# Shaping an antibody against a VapC family toxin

A histidine at the end of a helix stands out on this target, a type II toxin-antitoxin system VapC family toxin from Alphaproteobacteria. The binder, an antibody Fv made of VH and VL chains, sits over this histidine and the loop that follows it. Every structure and binding outcome here is predicted by computation, and none is measured.

Target sequence: MLLLDTCAVIWIAHGDPIRRPASGALTEPSRPDLAIFVSPMTAWEIAMLAAKNRISLSLNPEIWFDRFCALPGVTLARMPPSVLVASCSLPGSPPADPVDRILAATARAFGYTLVTRDRRLLDYGAEGHVRAMEC

Starting design: VH: EVQLQQSGAELVKPGASVKLSCTSSGFTSTRDLMQWVKQRPEEGLEWIGRINLDLLMAKYDPKFQGKATITVDTSSNTAYLQLNSLTSEDTALYYCTRMRRRRGIIRIYWGQGTLVTVSA VL: DIQMTQSPASLSASVGETVTITCRASGNIYSYLSWFQQKQGKSPQLLVYSASNLADGVPSRFSGSGSGTQYSLKINSLQPEDFGTYYCQHYYSGPWTFGGGTKLEIK

Modelled complex:
């Protein structure tokens, strides 16, 4: 089970290819080991990027995010208060960025593998406190 | 089979804007991508940008940021390229393409091109 | 952003010869590369996708190869109809840039 960071969501949405196994999840949505999850924090980041003209959306960001989550094999990850609290006390040398911390805490709580190109998240994964893969 | 029909040639003055169209079969319920490509006379191909037909998210080459805007009207199955603040450097043939990717097979369909001439 | 360097810029060869055109990417594009042929006055046509897969209807004398940052298009036994300009394009990440093109002239 995979958890995408916001950059990975943007790559998929642009139609840029991504490497396996994440690409397989979009083509074979019935395989549970390839299931894709996205965080509610990605909705916030997409909306902020659109507001700053860093990405180009033809839709309201909320409608856009709902459409992304409606893609086969994509599920909105839960974000209970316990995950948010856990993000403040991650073991090891976690990233400083709040969204990265929430993603790491989400992945730890639900057993997801983070899919990212963010060096800080990949380095944290190398410490063994969360599973991470480069896309 | 997919056919792309582009709008006719444009003769425009510097500083003006132009909106080119590209009509195709069925835009709804598809993951196809529409692309726009520029080719100046006796020069190579330049990628302007693309838009996906399911999420309507556009991506541009930085050289065309602010110059070009790509949109889609799914009700009319038409993709558009708007070019602003035209100069002689914008005189070119503009192609639309449709990229279809299914089960590892890629098909790319090209329109016939639209000539834009920017003349004082 | 990934830049494509295509070589040679022009090439002359006789019918029956074998030629190779190369593209180098400034970063890994993981075989997300297409080759196009454009004959004078016509729209480009897809020859190869995914670095090595022939598009429908393309003669088997065309072949693509490569990985990472280095890619090639090979044309065996050139025919008169192979005259034209050839472009590579990556479709991995960022802008989907084209190579500068290779004009193939047949003597």
């Amino acid at each position: 089970m995979l958890l995408l960071d916001t950059c990975a969501v943007i790559w998929i949405a642009h139609g840029d290819p991504i490497r396996r196994p994440a690409s397989g999840a979009l083509t074979e949505p019935s395989r549970p080991d390839l299931a894709i999850f996205v965080s509610p924090m990605t909705a916030w980041e997409i909306a902020m990027l659109a507001a700053k003209n860093r990405i180009s959306l033809s839709l309201n960001p909320e409608i856009w995010f709902d459409r992304f989550c409606a893609l086969p094999g994509v599920t909105l990850a839960r974000m209970p208060p316990s995950v948010l609290v856990a993000s403040c006390s991650l073991p090891g040398s976690p990233p400083a960025d709040p969204v990265d911390r929430i993603l790491a805490a989400t992945a730890r709580a639900f057993g997801y593998t983070l899919v990212t190109r963010d060096r800080r998240l990949l380095d944290y994964g190398a410490e063994g406190h969360v599973r991470a893969m480069e896309c | 089979e997919v056919q792309l029909q582009q709008s006719g040639a444009e003769l425009v003055k510097p500083g003006a804007s132009v909106k080119l169209s590209c009509t195709s079969s069925g835009f709804t319920s598809t993951r196809d991508l529409m692309q726009w490509v520029k080719q100046r006379p006796e020069e190579g191909l330049e990628w302007i940008g693309r838009i996906n037909l399911d999420l309507l998210m556009a991506k541009y080459d930085p050289k065309f940021q602010g110059k070009a805007t790509i949109t889609v009207d799914t009700s009319s199955n038409t993709a558009y390229l708007q070019l602003n603040s035209l100069t002689s450097e914008d005189t070119a043939l503009y192609y639309c393409t449709r990229m279809r990717r299914r089960r590892g097979i890629i098909r790319i369909y090209w329109g016939q091109g639209t000539l834009v001439t920017v003349s004082a | 952003d990934i830049q494509m360097t295509q070589s040679p810029a022009s090439l002359s060869a006789s019918v029956g010869e074998t030629v190779t055109i190369t593209c180098r990417a400034s970063g890994n594009i993981y075989s997300y590369l297409s080759w196009f042929q454009q004959k004078q006055g016509k729209s480009p046509q897809l020859l190869v996708y995914s670095a090595s897969n022939l598009a429908d209807g393309v003669p088997s004398r065309f072949s693509g190869s490569g990985s990472g940052t280095q890619y090639s298009l090979k044309i065996n036994s050139l025919q008169p109809e192979d005259f034209g300009t050839y472009y590579c394009q990556h479709y991995y990440s960022g802008p989907w840039t084209f190579g500068g093109g290779t004009k193939l002239e047949i003597k």

Numbering runs sequentially along each chain rather than following an antibody scheme. Binder residues are marked VH or VL, and unmarked residues, such as that histidine, H14, belong to the target. Each variant is built on and compared with the reference, the best design so far, which is initially the starting design.

## 1. VH D54Q

Is the VH D54Q variant a stronger binder than the reference? No, it is predicted to be equivalent.

In CDR-H2, the aspartate only grazes R67 and L71. The longer, neutral glutamine rests against L71 and hydrogen-bonds to R67 through its own backbone. These contacts apparently add little, and the reference stays.

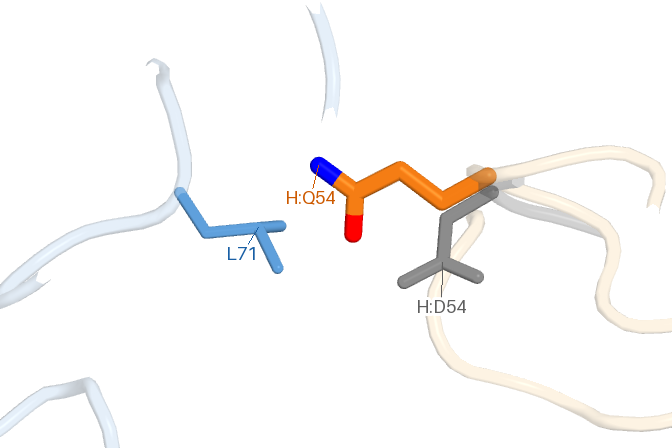
VH D54Q beside target L71, with the old side chain in gray, the new one in orange and target residues in blue. Only one of the repeated predictions is pictured each time, with dashes for its possible hydrogen bonds; the text counts only contacts that most of the models share.

## 2. VH M57V and VL G94H

Would VH M57V with VL G94H make the binder better? Probably not; the prediction looks worse.

The CDR-H2 methionine nestles among A13, H14, I55, L57 and W64, while the CDR-L3 glycine brushes D16. The variant cannot be placed reliably on the target, so its contacts are unknown. Valine may be too short, or histidine may crowd the space near D16, but the effects cannot be separated. Neither replacement is kept.

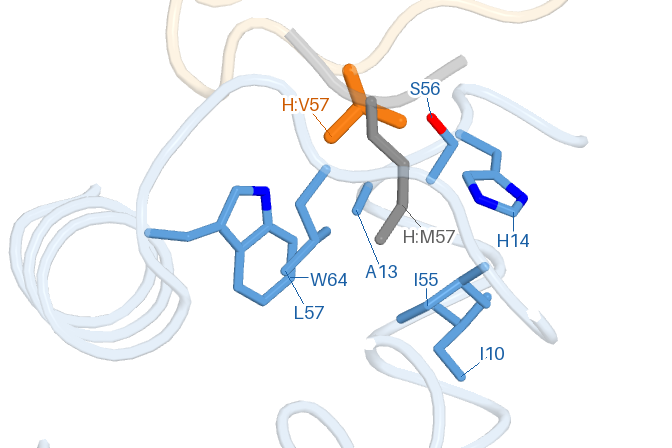
VH M57V among target A13, H14, I55, L57 and W64.

## 3. VH R101Y

Would VH R101Y be a gain or a loss for binding to the target? A predicted loss.

This CDR-H3 arginine hydrogen-bonds to the backbone of G15. With tyrosine, no dependable binding arrangement emerges. A rigid ring may be unable to present a donor where flexible arginine can, and the arginine stays.

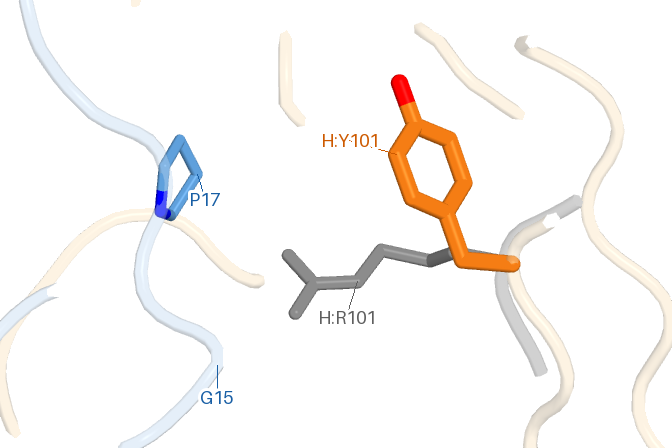
VH R101Y near target G15 and P17.

## 4. VH D54F

Is the VH D54F variant a stronger binder than the reference? Yes, it is predicted to be stronger.

Where aspartate hardly reaches the target, phenylalanine lies against both R67 and L71, and its backbone hydrogen-bonds to R67. VH L55 gains packing with W64, although VH A58 loses a backbone hydrogen bond with S56. The ring probably suits the nonpolar surface offered by leucine and the stem of arginine, covering more of it than glutamine does. This variant becomes the reference.

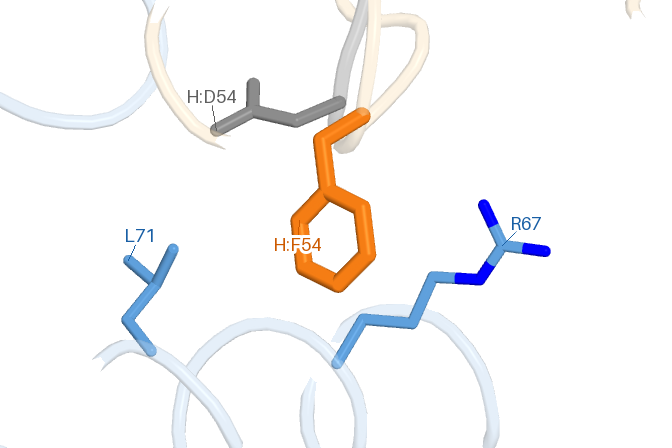
VH D54F beside target R67 and L71.

## 5. VH F54A

Would VH F54A make the binder better? Probably not; it looks far worse in the model.

Alanine keeps the backbone hydrogen bond to R67 but gives up the packing against R67 and L71. That points to the ring, rather than the hydrogen bond, as the source of the benefit. Phenylalanine stays.

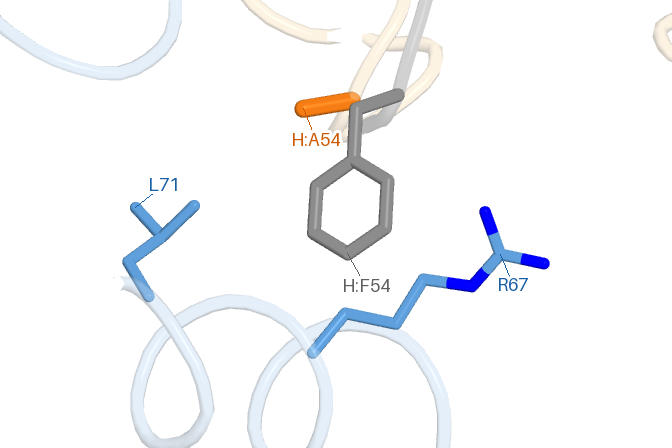
VH F54A beside target R67 and L71.

## 6. VL Y32W

Would VL Y32W be a gain or a loss for binding? Neither one, by prediction.

The CDR-L1 tyrosine leans on P17 and hydrogen-bonds to the backbone of I18. Tryptophan loses that bond but spreads across P17, I18 and R19. Broader packing may simply offset the missing hydroxyl, and the reference is unchanged.

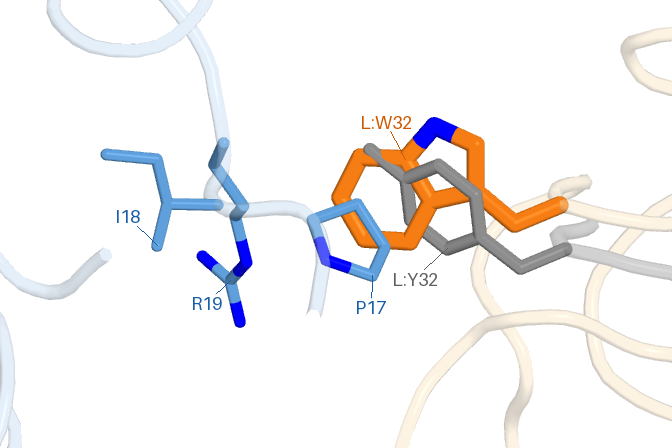
VL Y32W alongside target P17, I18 and R19.

## 7. VH N52K and VH M57L

Is the variant with VH N52K and VH M57L a stronger binder than the reference? No, it is computed to be far weaker.

In CDR-H2, the asparagine hydrogen-bonds to the backbone of A13, and the methionine fits among A13, H14, I55, L57 and W64. The variant's placement is too uncertain to show new contacts. Lysine may be too long for that close polar contact, and branched leucine may fit less well than pliable methionine. Either or both could be responsible, and neither is kept.

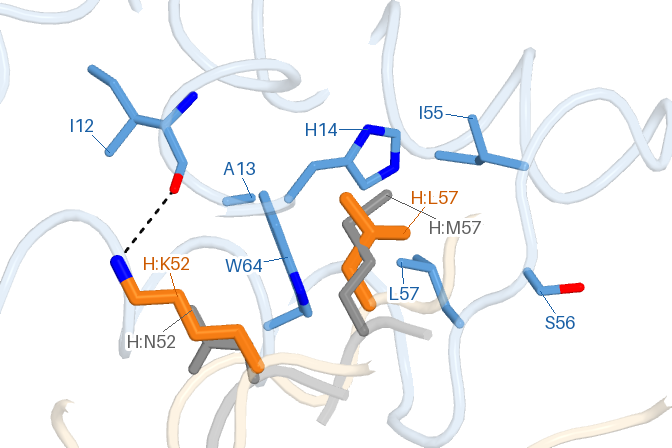
VH N52K and VH M57L near target A13, H14, I55, L57 and W64.

## 8. VH L55T

Would VH L55T make the binder better? Probably not; the computed result looks much worse.

This CDR-H2 leucine sits against A13, W64, R67 and F68, with its backbone hydrogen-bonded to W64. Threonine yields no trustworthy model of the complex. Being smaller and more polar, it plausibly leaves this largely hydrophobic patch underfilled. Leucine stays.

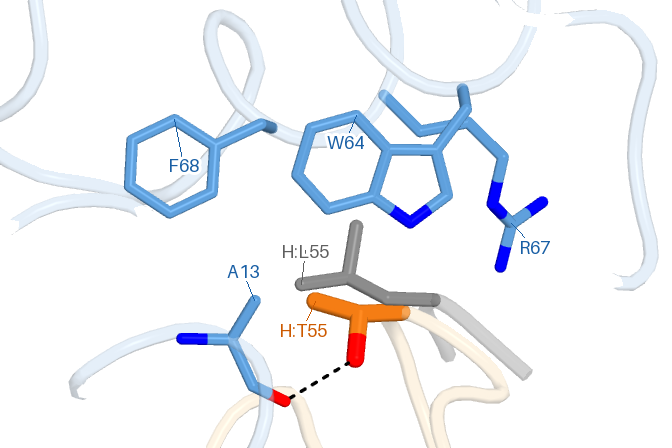
VH L55T among target A13, W64, R67 and F68.

## 9. VH L33F

Would VH L33F be a gain or a loss for binding? A predicted gain.

In CDR-H1, leucine contacts only G15, whereas phenylalanine covers both H14 and G15. The backbone of VL G94 also gains a hydrogen bond to D16. Glycine leaves its backbone exposed, so a flat ring can probably settle closely over this helix end. This variant becomes the reference.

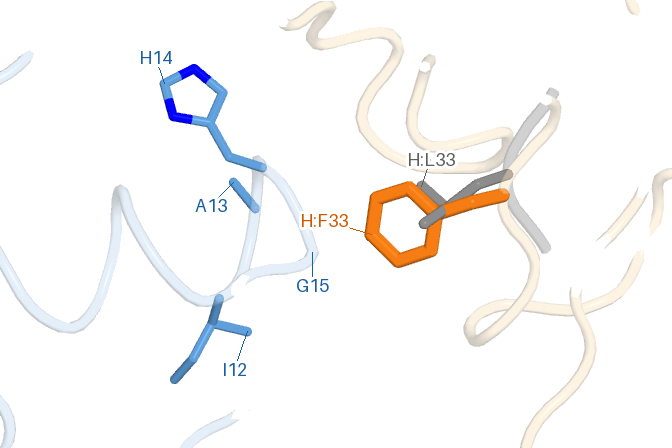
VH L33F beside target I12, A13, H14 and G15.

## 10. VH R31N and VL S93R

Is the variant with VH R31N and VL S93R a stronger binder than the reference? Yes, it is modelled as stronger.

In CDR-H1, the old arginine hydrogen-bonds to the backbone of L26, while asparagine bonds to that of I12. In CDR-L3, serine touches D16, and the new arginine reaches both D16 and W11, despite lying near the likewise positive R117. VH M57 also picks up contact with A13. The relocated hydrogen bond, the added packing or both may help, so neither replacement earns the credit alone. Both enter the reference.

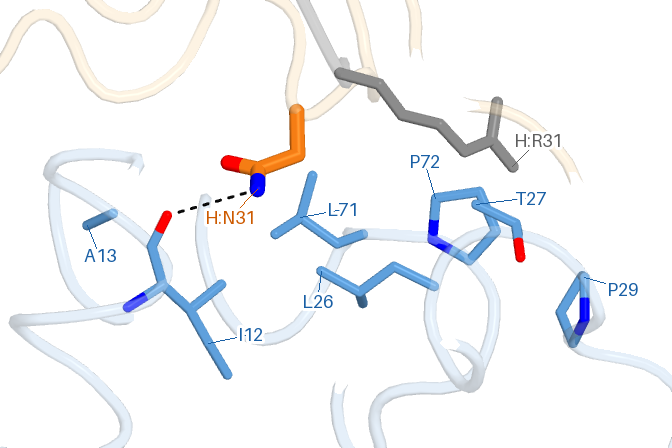
VH R31N near target I12, A13, L26 and T27.

## 11. VL Y32F

Would VL Y32F make the binder better? Probably not; predicted binding looks unchanged.

In the current reference, the tyrosine simply rests on P17, and phenylalanine does the same. Together with the tryptophan result, this suggests that an aromatic face suffices and the hydroxyl is dispensable. Tyrosine stays.

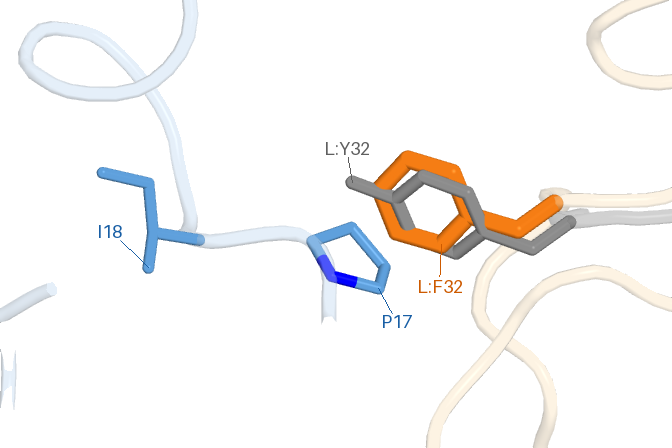
VL Y32F beside target P17 and I18.

## 12. VH A58H

Would VH A58H be a gain or a loss for binding? A loss, according to the model.

The CDR-H2 alanine skims H14, and histidine makes only glancing contact with H14, S56 and S58. Farther away, VL Y30 gains packing and a hydrogen bond with R19, and VL R93 bonds to the backbone of C135. Meanwhile, packing is lost between VH R103 and E28 and between VL Y92 and P17. These mixed changes do not clearly explain the result. Alanine stays.

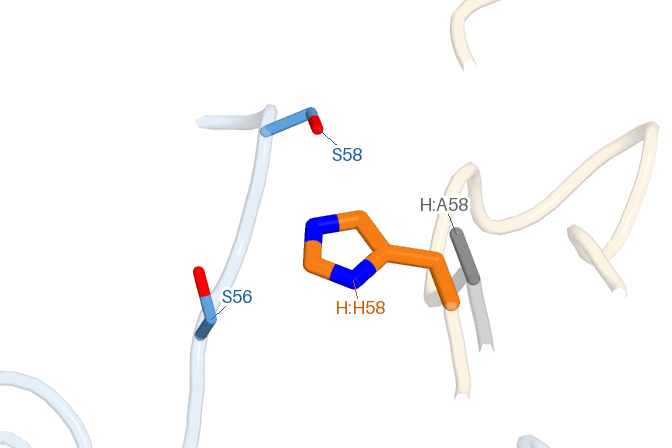
VH A58H near target S56 and S58.

## 13. VL R93I

Is the VL R93I variant a stronger binder than the reference? No, it is expected to be weaker.

Isoleucine keeps the contact with D16 and removes the like charge near R117, but it no longer reaches W11. VH T30 gains contact with L71, while packing disappears between VH F33 and A13, VH R103 and E28, and VL W96 and G15. Arginine's reach, perhaps aided by its charge beside acidic D16, seems to outweigh any repulsion. It is retained.

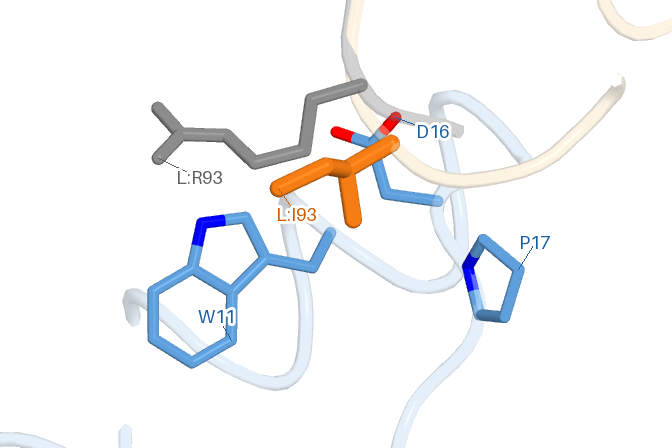
VL R93I beside target W11, D16 and P17.

## 14. VL Y92A

Would VL Y92A make the binder better? Probably not; the prediction looks far worse.

The CDR-L3 tyrosine lies against P17, whereas alanine scarcely reaches D16 or P17. VH M57 also loses its packing with A13, as does VH R103 with E28. Aromatic rings pair well with proline, and this one may also steady the whole Fv on the target. Tyrosine stays.

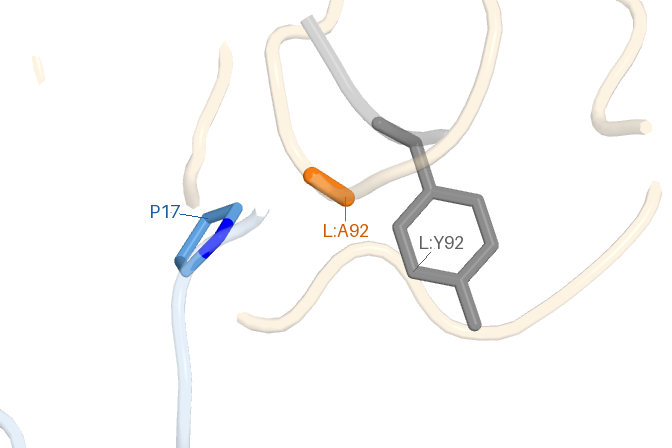
VL Y92A beside target P17.

## 15. VH F54V

Would VH F54V be a gain or a loss for binding? A computed loss.

Valine gives up phenylalanine's packing and backbone hydrogen bond with R67, and only brushes L71. VH L55 loses packing with W64 and R67, and VH F33 with A13. New contacts from VH N31 to T27, VH L56 to S58 and VH M57 to I10 apparently do not compensate. Hydrophobicity without the ring's size seems insufficient, so phenylalanine stays.

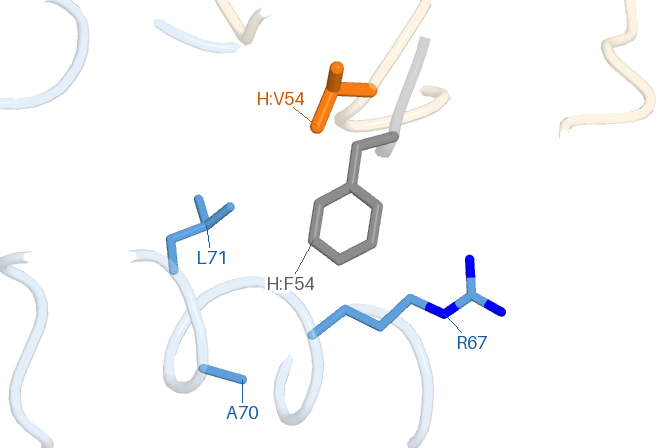
VH F54V near target R67, A70 and L71.

## What this target wants

The best design overall is variant 10, which carries VH R31N, VH L33F, VH D54F and VL S93R. It is predicted to bind far better than the starting design, and its interface is modelled with confidence.

Final design: VH: EVQLQQSGAELVKPGASVKLSCTSSGFTSTNDFMQWVKQRPEEGLEWIGRINLFLLMAKYDPKFQGKATITVDTSSNTAYLQLNSLTSEDTALYYCTRMRRRRGIIRIYWGQGTLVTVSA VL: DIQMTQSPASLSASVGETVTITCRASGNIYSYLSWFQQKQGKSPQLLVYSASNLADGVPSRFSGSGSGTQYSLKINSLQPEDFGTYYCQHYYRGPWTFGGGTKLEIK

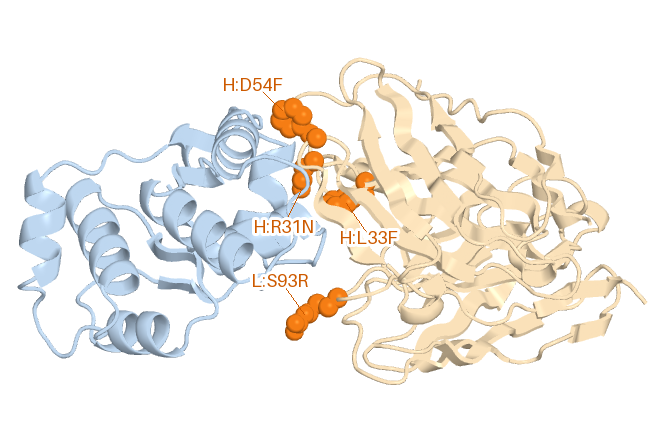
The whole final complex, with the target in pale blue, the binder in pale orange and the side chains that differ from the start as orange spheres.

The predictions favor a hydrophobic CDR-H2, with phenylalanine at VH 54 against R67 and L71 and leucine at VH 55 against A13, W64, R67 and F68. They also favor phenylalanine at VH 33 over H14 and G15. Asparagine at VH 52 and methionine at VH 57 look worth keeping, although each is replaced only alongside another residue. VH R50 and VH R103 form modelled salt bridges with D16 and E28, respectively, but their importance is untested.

Around D16 and P17, the predictions favor tyrosine at VL 92 and a long arginine at VL 93 that reaches W11, a residue adopted together with asparagine at VH 31. Tyrosine, phenylalanine and tryptophan serve about equally at VL 32.

The models argue against small side chains at VH 54 or VL 92, a small polar one at VH 55 and isoleucine at VL 93. Rings do not help everywhere either, since histidine at VH 58 and tyrosine at VH 101 both lower predicted binding. Added bulk appears most useful where it extends close packing over the target's helical surface.